Target, a cupin domain-containing protein from Actinomycetes: MSTALRTASRSFVSSTATDVGLWEAHPGTDVDVESDEVFVVLTGAGSVSFEDGSSIALRPGVLVRLHEGDRTTWAVAERLRKLYIA

Starting binder, an antibody Fv with a heavy-chain and a light-chain variable domain: VH: EVHLVESGGALVKPGGSLKLSCAASGFTFSSYSMSWVRQTPDKRLEWVATIFKYGNATYYPDSVKGQFTISRDNAKNTLYLQMSSLKSEDTAMYYCSIFYKRRFLYWGQGTSVTVSS VL: DVLMTQTPLSLPVSLGDQASISCKSSQSFLDFKHENSLEWYLQKPGQSPKLLVYKISNLESGVPDRFSGSGSGTDFTLKISRVEAEDLGTYYCFQSASYPPAFGGGTKLEIK

Predicted complex (target, then binder):
Amino acid sequence: MSTALRTASRSFVSSTATDVGLWEAHPGTDVDVESDEVFVVLTGAGSVSFEDGSSIALRPGVLVRLHEGDRTTWAVAERLRKLYIA
Amino acid sequence: EVHLVESGGALVKPGGSLKLSCAASGFTFSSYSMSWVRQTPDKRLEWVATIFKYGNATYYPDSVKGQFTISRDNAKNTLYLQMSSLKSEDTAMYYCSIFYKRRFLYWGQGTSVTVSS
Amino acid sequence: DVLMTQTPLSLPVSLGDQASISCKSSQSFLDFKHENSLEWYLQKPGQSPKLLVYKISNLESGVPDRFSGSGSGTDFTLKISRVEAEDLGTYYCFQSASYPPAFGGGTKLEIK
Repeated sequence: MSTALRTASRSFVSSTATDVGLWEAHPGTDVDVESDEVFVVLTGAGSVSFEDGSSIALRPGVLVRLHEGDRTTWAVAERLRKLYIA
Repeated sequence: EVHLVESGGALVKPGGSLKLSCAASGFTFSSYSMSWVRQTPDKRLEWVATIFKYGNATYYPDSVKGQFTISRDNAKNTLYLQMSSLKSEDTAMYYCSIFYKRRFLYWGQGTSVTVSS
Repeated sequence: DVLMTQTPLSLPVSLGDQASISCKSSQSFLDFKHENSLEWYLQKPGQSPKLLVYKISNLESGVPDRFSGSGSGTDFTLKISRVEAEDLGTYYCFQSASYPPAFGGGTKLEIK
């Protein structure tokens, strides 16, 4: 029923160990197995849910830490932009 | 210098079991996620298991899920792959690797598993 | 699942030739959260695979600049501007844009 996320990213700093940038997703859903990342939501709305059943509401100002190996489901309700450090 | 040394490969009959080991040195083992990747006789590469550095999160492709078990002993700097119900299509060279930022950063030399009657 | 198809399967060259290797995905990486998660590995004869290029176009440390990676969406390319003897072996692309991750079938670079 849901469509894949349509996404874009723009890296500001990229090295072998660190990537800092902007990521954008349009409304939709997707699943992922995460890498280590910290992000803050700049605009938009949605949620990220984890395999243990927990969920984080995404809205401007929300800070999230993702651990490598987290199995997640993303549901984007309003076009979402995040600043990430990975 | 990073060293990964696989062992435990053998000739086994179909339906058999085998446990592979990978001895790691030259880096802080507990700080890295680890994977097994196999290379079949036709030279194709296939990811078969990953254990993430955060606790016991483990992942497998459907082709080996329920058949293979990846585990690690951080006190011994050793990665394991327990294989059961082995089939001829499991014949391969099995490599141990550091899984880093979605890629296989370093690879061992491999250990050979042959499943034949 | 996202499958990776490599062409050609075998690429005979003379030393000094330019070489180009293609990797195509069964679904666009732009549909996924990790749209640039495409690597290239080189396995030299008798050796284990080694990381060559990560995130489409970034050369791993120690990889000479005669190698270049490019692409997006479904089409990815590795180029070697002037092939040297040390470049011979089998090249594999690898995707982790969509779970489960998968390798391409390989391209063997060999002397004519």

Cupins are a large protein family built on a small β-barrel. The surface addressed here, made of strands and the loops between them, is rich in acidic side chains: Asp19, Asp30, Asp32, Glu34, Asp36, Glu37, Glu51 and Glu68. Arg65, Arg71 and Lys82 add scattered positive charge, and Val33, Trp23 and Trp74 offer nonpolar surface. In the starting model, heavy-chain Phe52, Lys53 and Tyr54 gather around target Asp36 and Glu68, heavy-chain Arg102 pairs with target Asp32, and the light-chain CDR-L1 loop runs along target Ala4 to Ser9 and the Trp23 region.

Both the structures and the binding outcomes described here are computed, not measured. Each design mutates the template, meaning the best design so far. Residues are numbered sequentially along each chain, not by an antibody scheme.

## Design 1: heavy-chain K53S and Y54M

The heavy-chain K53S and Y54M variant is compared with the template, and its predicted binding is far worse. The template stays. Both positions lie in CDR-H2. In the template, Lys53 forms salt bridges with target Asp36 and Glu68, while Tyr54 hydrogen-bonds to Asp36 and packs against Asp36, His67 and Glu68. The variant has no reliable modelled pose, so its new contacts are unknown. A likely reason is that Ser and Met cannot supply the positive charge and the polar aromatic ring that this acidic patch receives from the template.

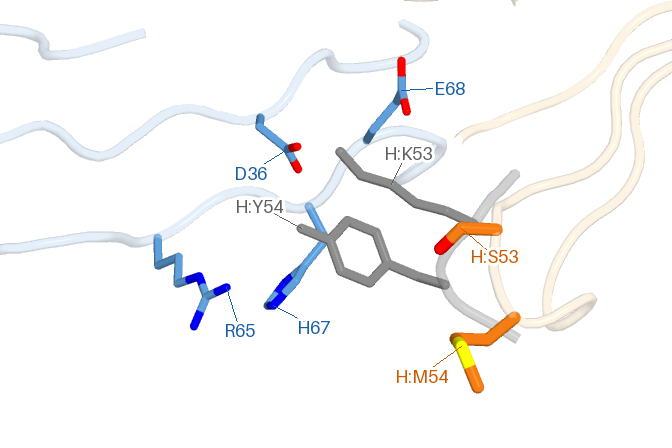
Heavy-chain K53S and Y54M laid onto the template's pose, with the old side chains gray, the new ones orange and target Asp36, Arg65, His67 and Glu68 blue. Here and below, any dashes link polar atoms that lie close in one sampled model; the text follows the consensus of the predictions, so the two can differ.

## Design 2: heavy-chain Y59W and light-chain D31N

Under heavy-chain Y59W with light-chain D31N, predicted affinity for the target goes down by a large margin. The template is kept. Tyr59, in CDR-H2, packs on target Val33, Gly69 and Arg71 and hydrogen-bonds to the backbone of Gly69. Asp31, in CDR-L1, packs on target Ala4. The variant cannot be placed with confidence, so its contacts do not explain the loss. Trp is bulkier than Tyr and may fit this spot poorly, but the two mutations are not separated here.

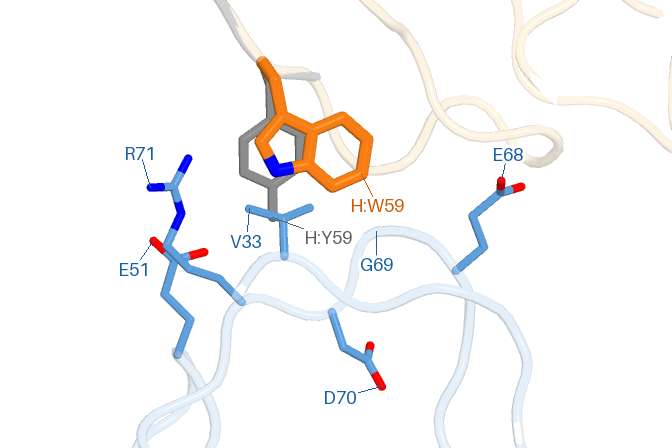
Heavy-chain Y59W laid onto the template's pose, near target Val33, Glu51, Glu68, Gly69, Asp70 and Arg71.

## Design 3: light-chain D31N and E35R

Here is what light-chain D31N and E35R do together: they raise the predicted affinity. This design becomes the new template. Both residues are in CDR-L1. Asp31 packs on target Ala4, whereas Asn31 makes only glancing contact with Leu5, Arg6 and Asp30. Glu35 hydrogen-bonds to Ser9, through both its side chain and its backbone; Arg35 instead hydrogen-bonds to the backbone of Thr7 and packs on Ala8. Elsewhere, the salt bridges from heavy-chain Lys53 to Glu68 and from heavy-chain Arg102 to Asp32 are missing from this model, so the contacts alone do not account for the gain. One plausible contribution is that both mutations remove negative charge from a binder facing an acidic surface.

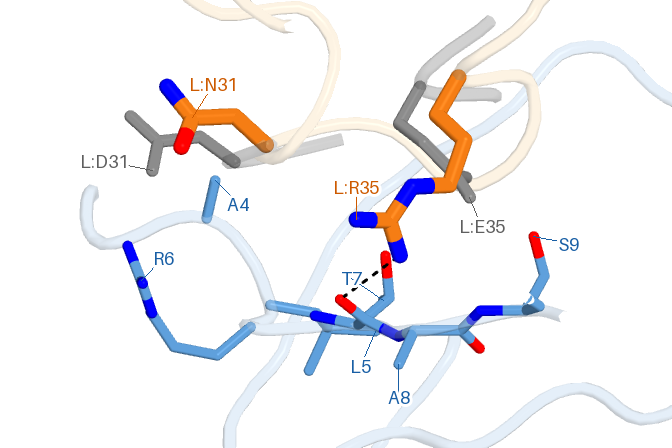
Light-chain D31N and E35R, with target Ala4, Leu5, Arg6, Thr7, Ala8 and Ser9.

## Design 4: heavy-chain Y54G and K101N

The heavy-chain Y54G and K101N variant is compared with the new template, and its modelled binding is far worse. It is not carried forward. Tyr54 now hydrogen-bonds to both Asp36 and Arg65 of the target and still packs on Asp36, His67 and Glu68. Lys101, in CDR-H3, packs on target Ala17 and hydrogen-bonds to its backbone. No trustworthy pose emerges for the variant. Gly has no side chain with which to replace Tyr54's contacts, which probably matters, though the share due to K101N is unknown.

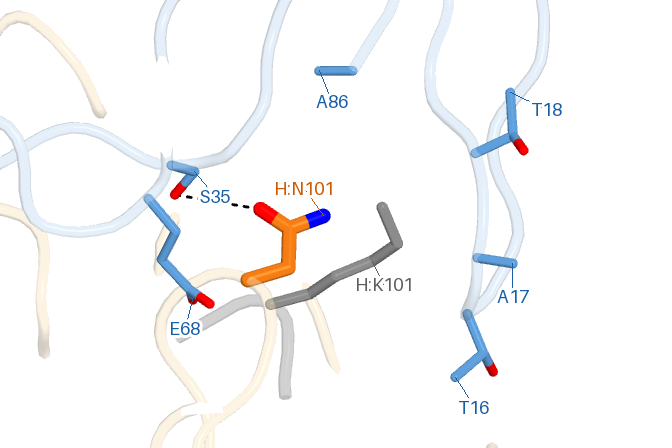
Heavy-chain K101N, with target Thr16, Ala17, Thr18, Ser35, Glu68 and Ala86.

## Design 5: heavy-chain A57P and light-chain K33R

Under heavy-chain A57P with light-chain K33R, predicted affinity holds roughly steady, and the template stays. Position 57, in CDR-H2, has no lasting contact with the target before or after. Light-chain Lys33, in CDR-L1, packs on target Trp23 and forms salt bridges with Glu34 and Glu37, with the like charge of Lys82 close by. Arg33 keeps the Glu34 salt bridge, loses the one to Glu37, and packs more widely, on Leu5, Trp23, Asp30 and Trp74. It also remains near Lys82. Preserving the positive charge probably preserves both the benefit and the drawback.

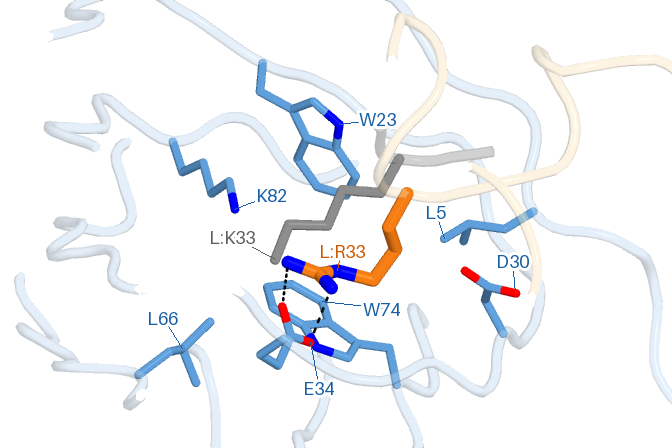
Light-chain K33R, with target Leu5, Trp23, Asp30, Glu34, Leu66, Trp74 and Lys82.

## Design 6: heavy-chain Y54N and F99L

Here is what heavy-chain Y54N and F99L do to this binder: they lower its predicted affinity severely. The template is retained. Tyr54's hydrogen bonds to Asp36 and Arg65 disappear, and Asn54 only grazes Asp36, His67 and Glu68. In CDR-H3, Phe99 and its Leu replacement both touch Glu68 only lightly. A regained salt bridge between heavy-chain Lys53 and Glu68 does not rescue the design. Asn is polar but has no aromatic ring, which may be why it cannot stand in for Tyr.

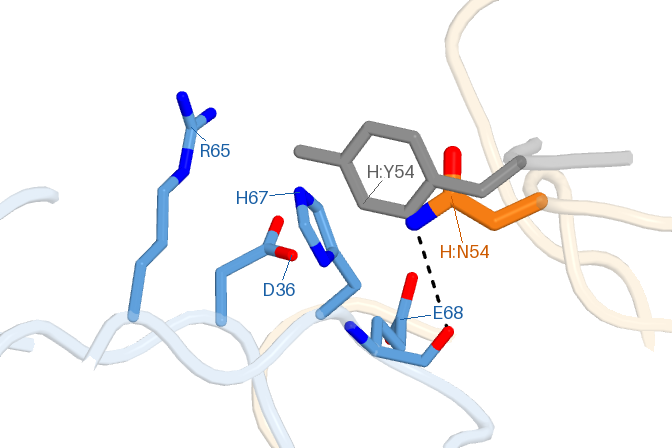
Heavy-chain Y54N, with target Asp36, Arg65, His67 and Glu68.

## Design 7: heavy-chain Y59R and light-chain L30F

The variant with heavy-chain Y59R and light-chain L30F is compared with the template, and its binding is predicted to be better. It becomes the new template. Tyr59 packs on target Val33 and Arg71 and hydrogen-bonds to Arg71 and the backbone of Gly69. Arg59 keeps the Val33 packing and the Gly69 bond and adds a salt bridge with Glu51. In CDR-L1, Leu30 brushes Leu5 and Thr7, while Phe30 hydrogen-bonds to Thr7 through its backbone. The new charge pairing with Glu51 is a reasonable source of the gain, but this design does not separate the two mutations.

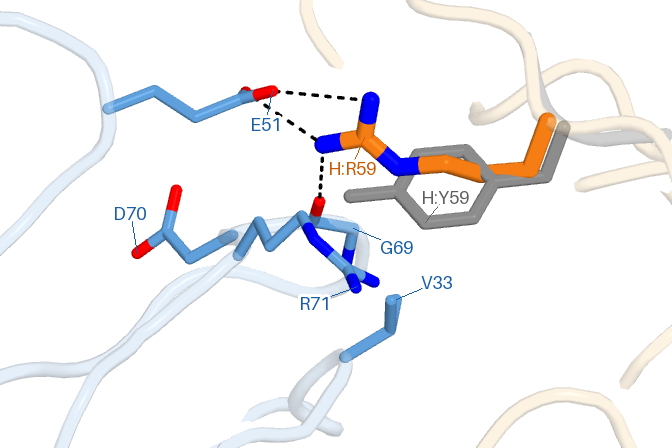
Heavy-chain Y59R, with target Val33, Glu51, Gly69, Asp70 and Arg71.

## Design 8: heavy-chain F52I and Y54R

Under heavy-chain F52I and Y54R, predicted affinity for the target falls sharply. The template is unchanged. Phe52 packs on target Glu68 and Gly69, next to Tyr54 with its Asp36 hydrogen bond and its packing on Asp36, His67 and Glu68. The variant's pose is too uncertain to interpret. Arg54 brings a positive charge to an acidic patch, yet the pair fails; both mutations remove an aromatic ring, which may outweigh the added charge.

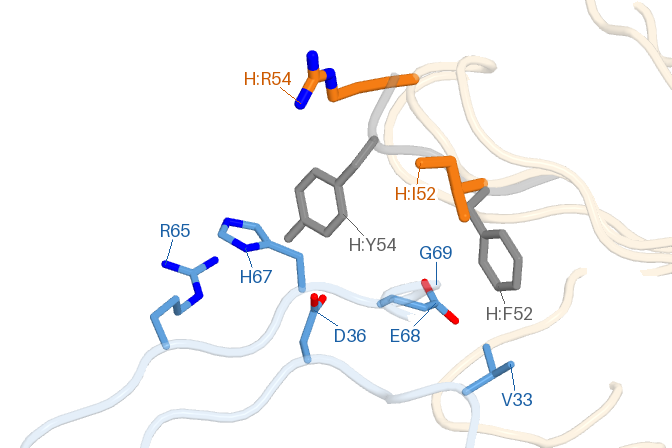
Heavy-chain F52I and Y54R laid onto the template's pose, near target Val33, Asp36, Arg65, His67, Glu68 and Gly69.

## Design 9: heavy-chain R103L and light-chain H34R

Here is what heavy-chain R103L and light-chain H34R do together: they leave predicted affinity about the same. The template stays. Arg103, in CDR-H3, hydrogen-bonds to the backbone of target Thr16, whereas Leu103 packs on Thr16. In CDR-L1, His34 hydrogen-bonds to target Glu34, and Arg34 forms salt bridges with Asp32 and Glu34. Those added charge pairs bring no net predicted benefit, perhaps because neighbouring light-chain Lys33 loses its salt bridge to Glu37 while gaining one to Asp32.

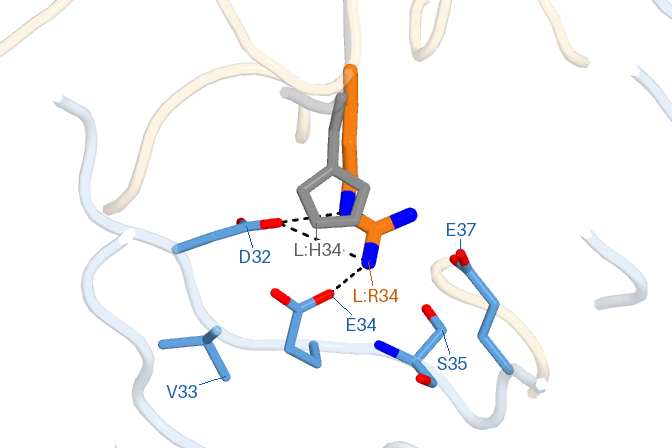
Light-chain H34R, with target Asp32, Val33, Glu34, Ser35 and Glu37.

## Design 10: heavy-chain F52E and Y54F

The heavy-chain F52E and Y54F variant is compared with the template, and its computed binding is far worse. It is set aside. Phe52 packs on target Glu68 and Gly69; Tyr54 hydrogen-bonds to Asp36 and packs around it. No dependable pose is available for the variant. Glu52 would place a negative charge near acidic Glu68, an unfavorable pairing, while Phe54 keeps the ring but loses Tyr's hydroxyl. Either change could contribute.

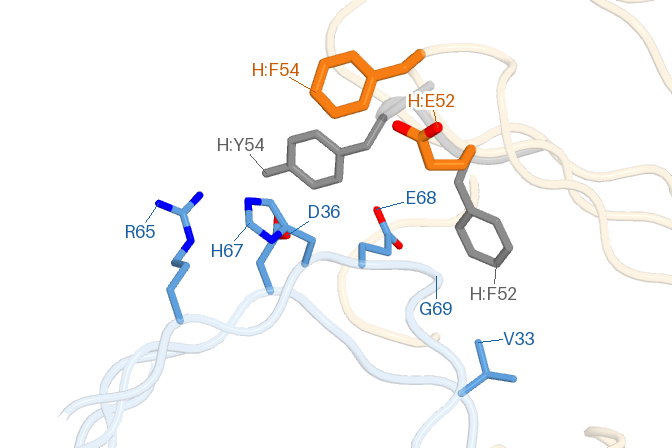
Heavy-chain F52E and Y54F laid onto the template's pose, near target Val33, Asp36, Arg65, His67, Glu68 and Gly69.

## Design 11: heavy-chain K101L and light-chain K33L

Under heavy-chain K101L with light-chain K33L, predicted affinity goes down, plainly but not drastically. The template remains. Leu101 still packs on target Ala17 but loses Lys101's hydrogen bond to that residue's backbone. Light-chain Lys33 gives up its salt bridges with Glu34 and Glu37; Leu33 packs broadly on Leu5, Trp23, Asp30, Asp32 and Trp74 instead. Leu also removes the like charge near Lys82, but it offers the glutamates no polar partner, which probably costs more.

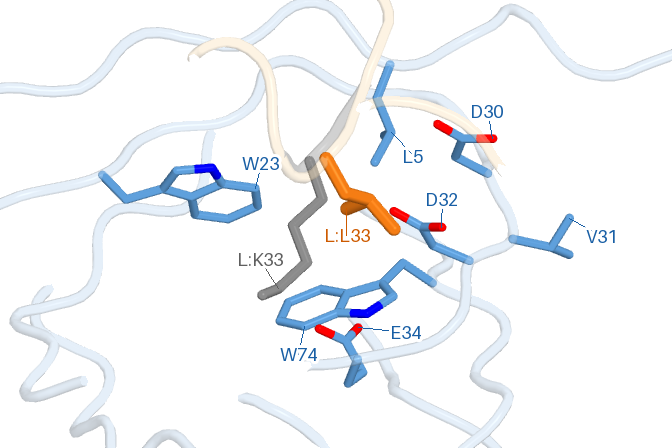
Light-chain K33L, with target Leu5, Trp23, Asp30, Val31, Asp32, Glu34 and Trp74.

## Design 12: heavy-chain F52I and R59T

Here is what heavy-chain F52I and R59T do to this binder: they greatly lower its predicted affinity. The template is kept. Phe52 packs on target Glu68 and Gly69, and Arg59 forms the salt bridge with Glu51 while hydrogen-bonding to the backbone of Gly69. The variant's contacts cannot be read with confidence. Thr is short and uncharged, so it cannot form Arg59's salt bridge, but Phe52 is lost at the same time and the blame cannot be divided.

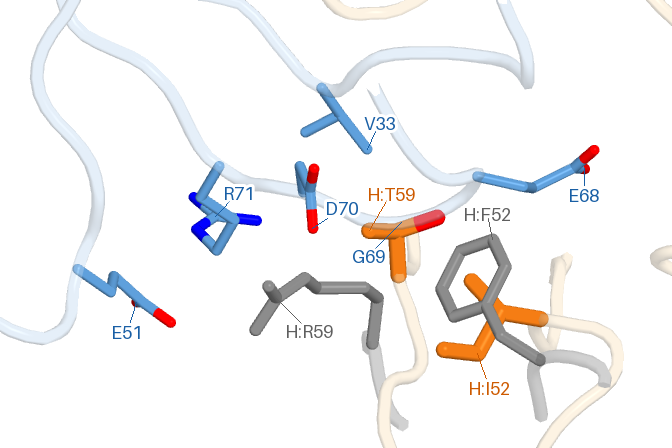
Heavy-chain F52I and R59T, with target Val33, Glu51, Glu68, Gly69, Asp70 and Arg71.

## Design 13: light-chain F30L and P101L

The light-chain F30L and P101L variant is compared with the template, and its binding is predicted to be about equivalent. The template stays. Leu30 only skims target Thr7, losing the backbone hydrogen bonds seen with Phe30. Position 101, in CDR-L3, has no lasting target contact with either residue. Returning position 30 to Leu therefore costs little in this pairing, which hints that Y59R carries much of the gain in Design 7, unless P101L offsets a loss.

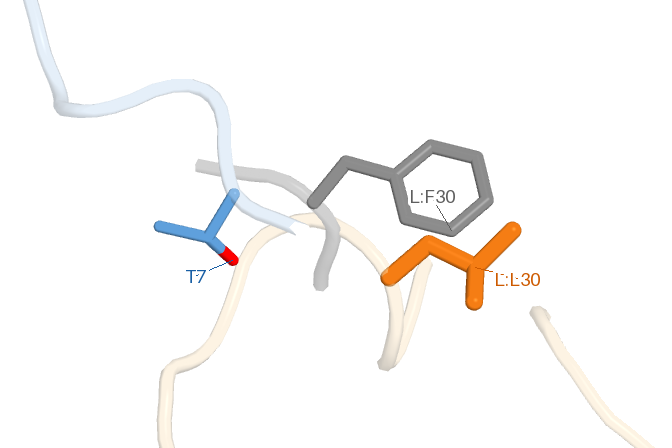
Light-chain F30L, with target Thr7.

## Design 14: heavy-chain Y54I and light-chain S98L

Under heavy-chain Y54I with light-chain S98L, predicted affinity drops by a large margin. The template is unchanged. Ile54 packs only on target His67, so the hydrogen bond to Asp36 and the packing on Asp36 and Glu68 are gone. Position 98, in CDR-L3, has no lasting target contact before or after. Ile is nonpolar and lacks a ring, a poor substitute for Tyr beside a carboxylate.

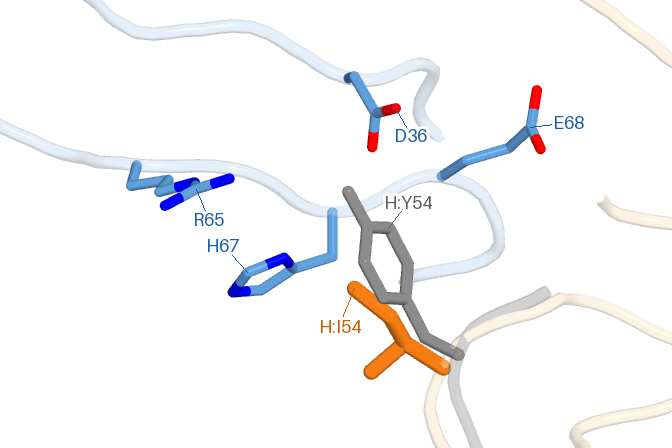
Heavy-chain Y54I, with target Asp36, Arg65, His67 and Glu68.

## Design 15: light-chain K33H and E60A

Here is what light-chain K33H and E60A do together: they raise predicted affinity by a large margin. This design becomes the new template. His33 keeps the backbone hydrogen bonds to target Trp23 and Asp30 and the packing on Trp23 and Trp74. It replaces Lys33's salt bridges with hydrogen bonds to Glu34 and Glu37, and adds one to Lys82. In CDR-L2, Glu60 barely reaches Thr16, and Ala60 has no lasting contact. His can plausibly satisfy the glutamates without Lys33's full positive charge beside Lys82, though E60A's share is untested.

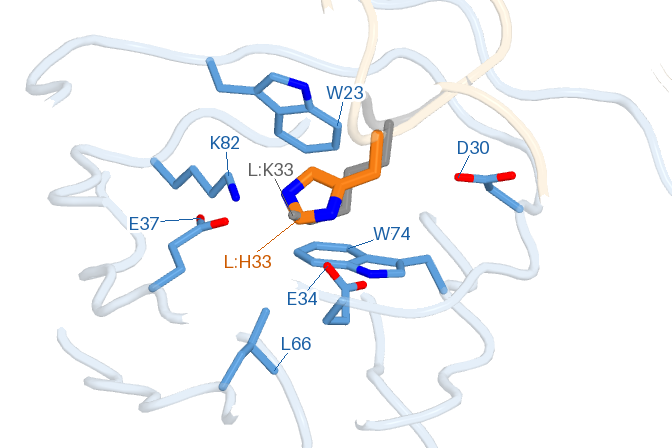
Light-chain K33H, with target Trp23, Asp30, Glu34, Glu37, Leu66, Trp74 and Lys82.

## Design 16: heavy-chain S33Y and light-chain K55Q

The variant with heavy-chain S33Y and light-chain K55Q is compared with the template, and its predicted binding is far worse. It is not adopted. Ser33, in CDR-H1, hydrogen-bonds to target Glu68, and Lys55, in CDR-L2, forms a salt bridge with target Asp19. The variant's pose is unreliable. Tyr33 is much larger than Ser, and Gln55 cannot form a salt bridge; either could plausibly hurt.

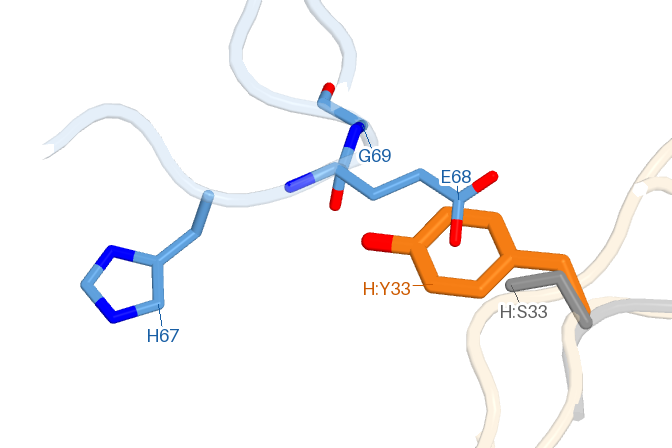
Heavy-chain S33Y laid onto the template's pose, near target His67, Glu68 and Gly69.

## Design 17: heavy-chain R102P and light-chain A97P

Under heavy-chain R102P with light-chain A97P, predicted affinity goes down severely, and the template stands. Arg102, in CDR-H3, forms a salt bridge with target Asp32, hydrogen-bonds to the backbone of Val33 and packs on Ser35. Pro102 merely brushes Ser35 and Glu68. Position 97, in CDR-L3, touches Asp32 faintly with either residue. The loss of Arg102's charge and hydrogen bonding is the likeliest cause.

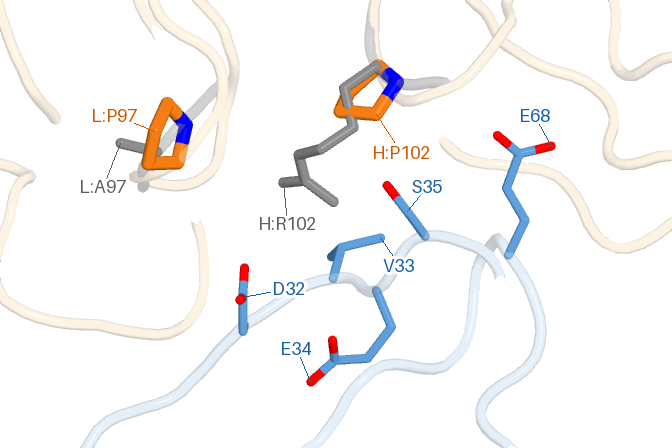
Heavy-chain R102P and light-chain A97P, with target Asp32, Val33, Glu34, Ser35 and Glu68.

## The final design

The best design overall is Design 15, predicted to bind far better than the starting antibody. It carries heavy-chain Y59R and light-chain L30F, D31N, K33H, E35R and E60A.

Final binder: VH: EVHLVESGGALVKPGGSLKLSCAASGFTFSSYSMSWVRQTPDKRLEWVATIFKYGNATRYPDSVKGQFTISRDNAKNTLYLQMSSLKSEDTAMYYCSIFYKRRFLYWGQGTSVTVSS VL: DVLMTQTPLSLPVSLGDQASISCKSSQSFFNFHHRNSLEWYLQKPGQSPKLLVYKISNLASGVPDRFSGSGSGTDFTLKISRVEAEDLGTYYCFQSASYPPAFGGGTKLEIK

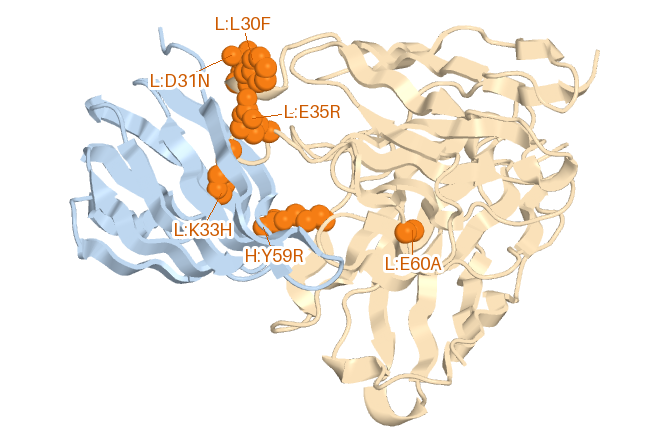
The whole final complex, with the target pale blue, the binder pale orange and the side chains that differ from the start shown as orange spheres.

## What this target wants from a binder

The predictions favor a binder that meets the acidic surface with well-placed positive and polar side chains, supported by aromatic rings. Heavy-chain position 54 gives the most consistent lesson: Met, Gly, Asn, Arg, Phe and Ile all appear in far worse designs, always alongside another mutation. Tyr, with both ring and hydroxyl, is the residue to keep beside target Asp36, His67 and Glu68. Phe52 next to it also looks worth keeping, since Ile and Glu fare badly there, again only in combinations.

Positive charge appears useful at heavy-chain Lys53, facing Asp36 and Glu68, and at Arg102, facing Asp32. At position 59, Arg reaches Glu51 and sits in the improved designs, while Trp and Thr appear in far worse ones. Lys101 is best left alone, and so are heavy-chain Ser33 and light-chain Lys55, though the evidence for each is shared with a partner mutation. Heavy-chain Arg103 seems more tolerant.

Charge alone is not enough. At light-chain position 33, near both Glu34 and Lys82, the predictions favor His over Lys, find Arg no better than Lys, and disfavor Leu: the site seems to want a polar partner without a full positive charge. Arg35 and Asn31 on the light chain improve the prediction as a pair, and their separate shares remain open. What to avoid is nonpolar or undersized replacements where an acidic residue needs a partner, added negative charge near Glu68, and the loss of aromatic side chains from CDR-H2 positions 52 and 54.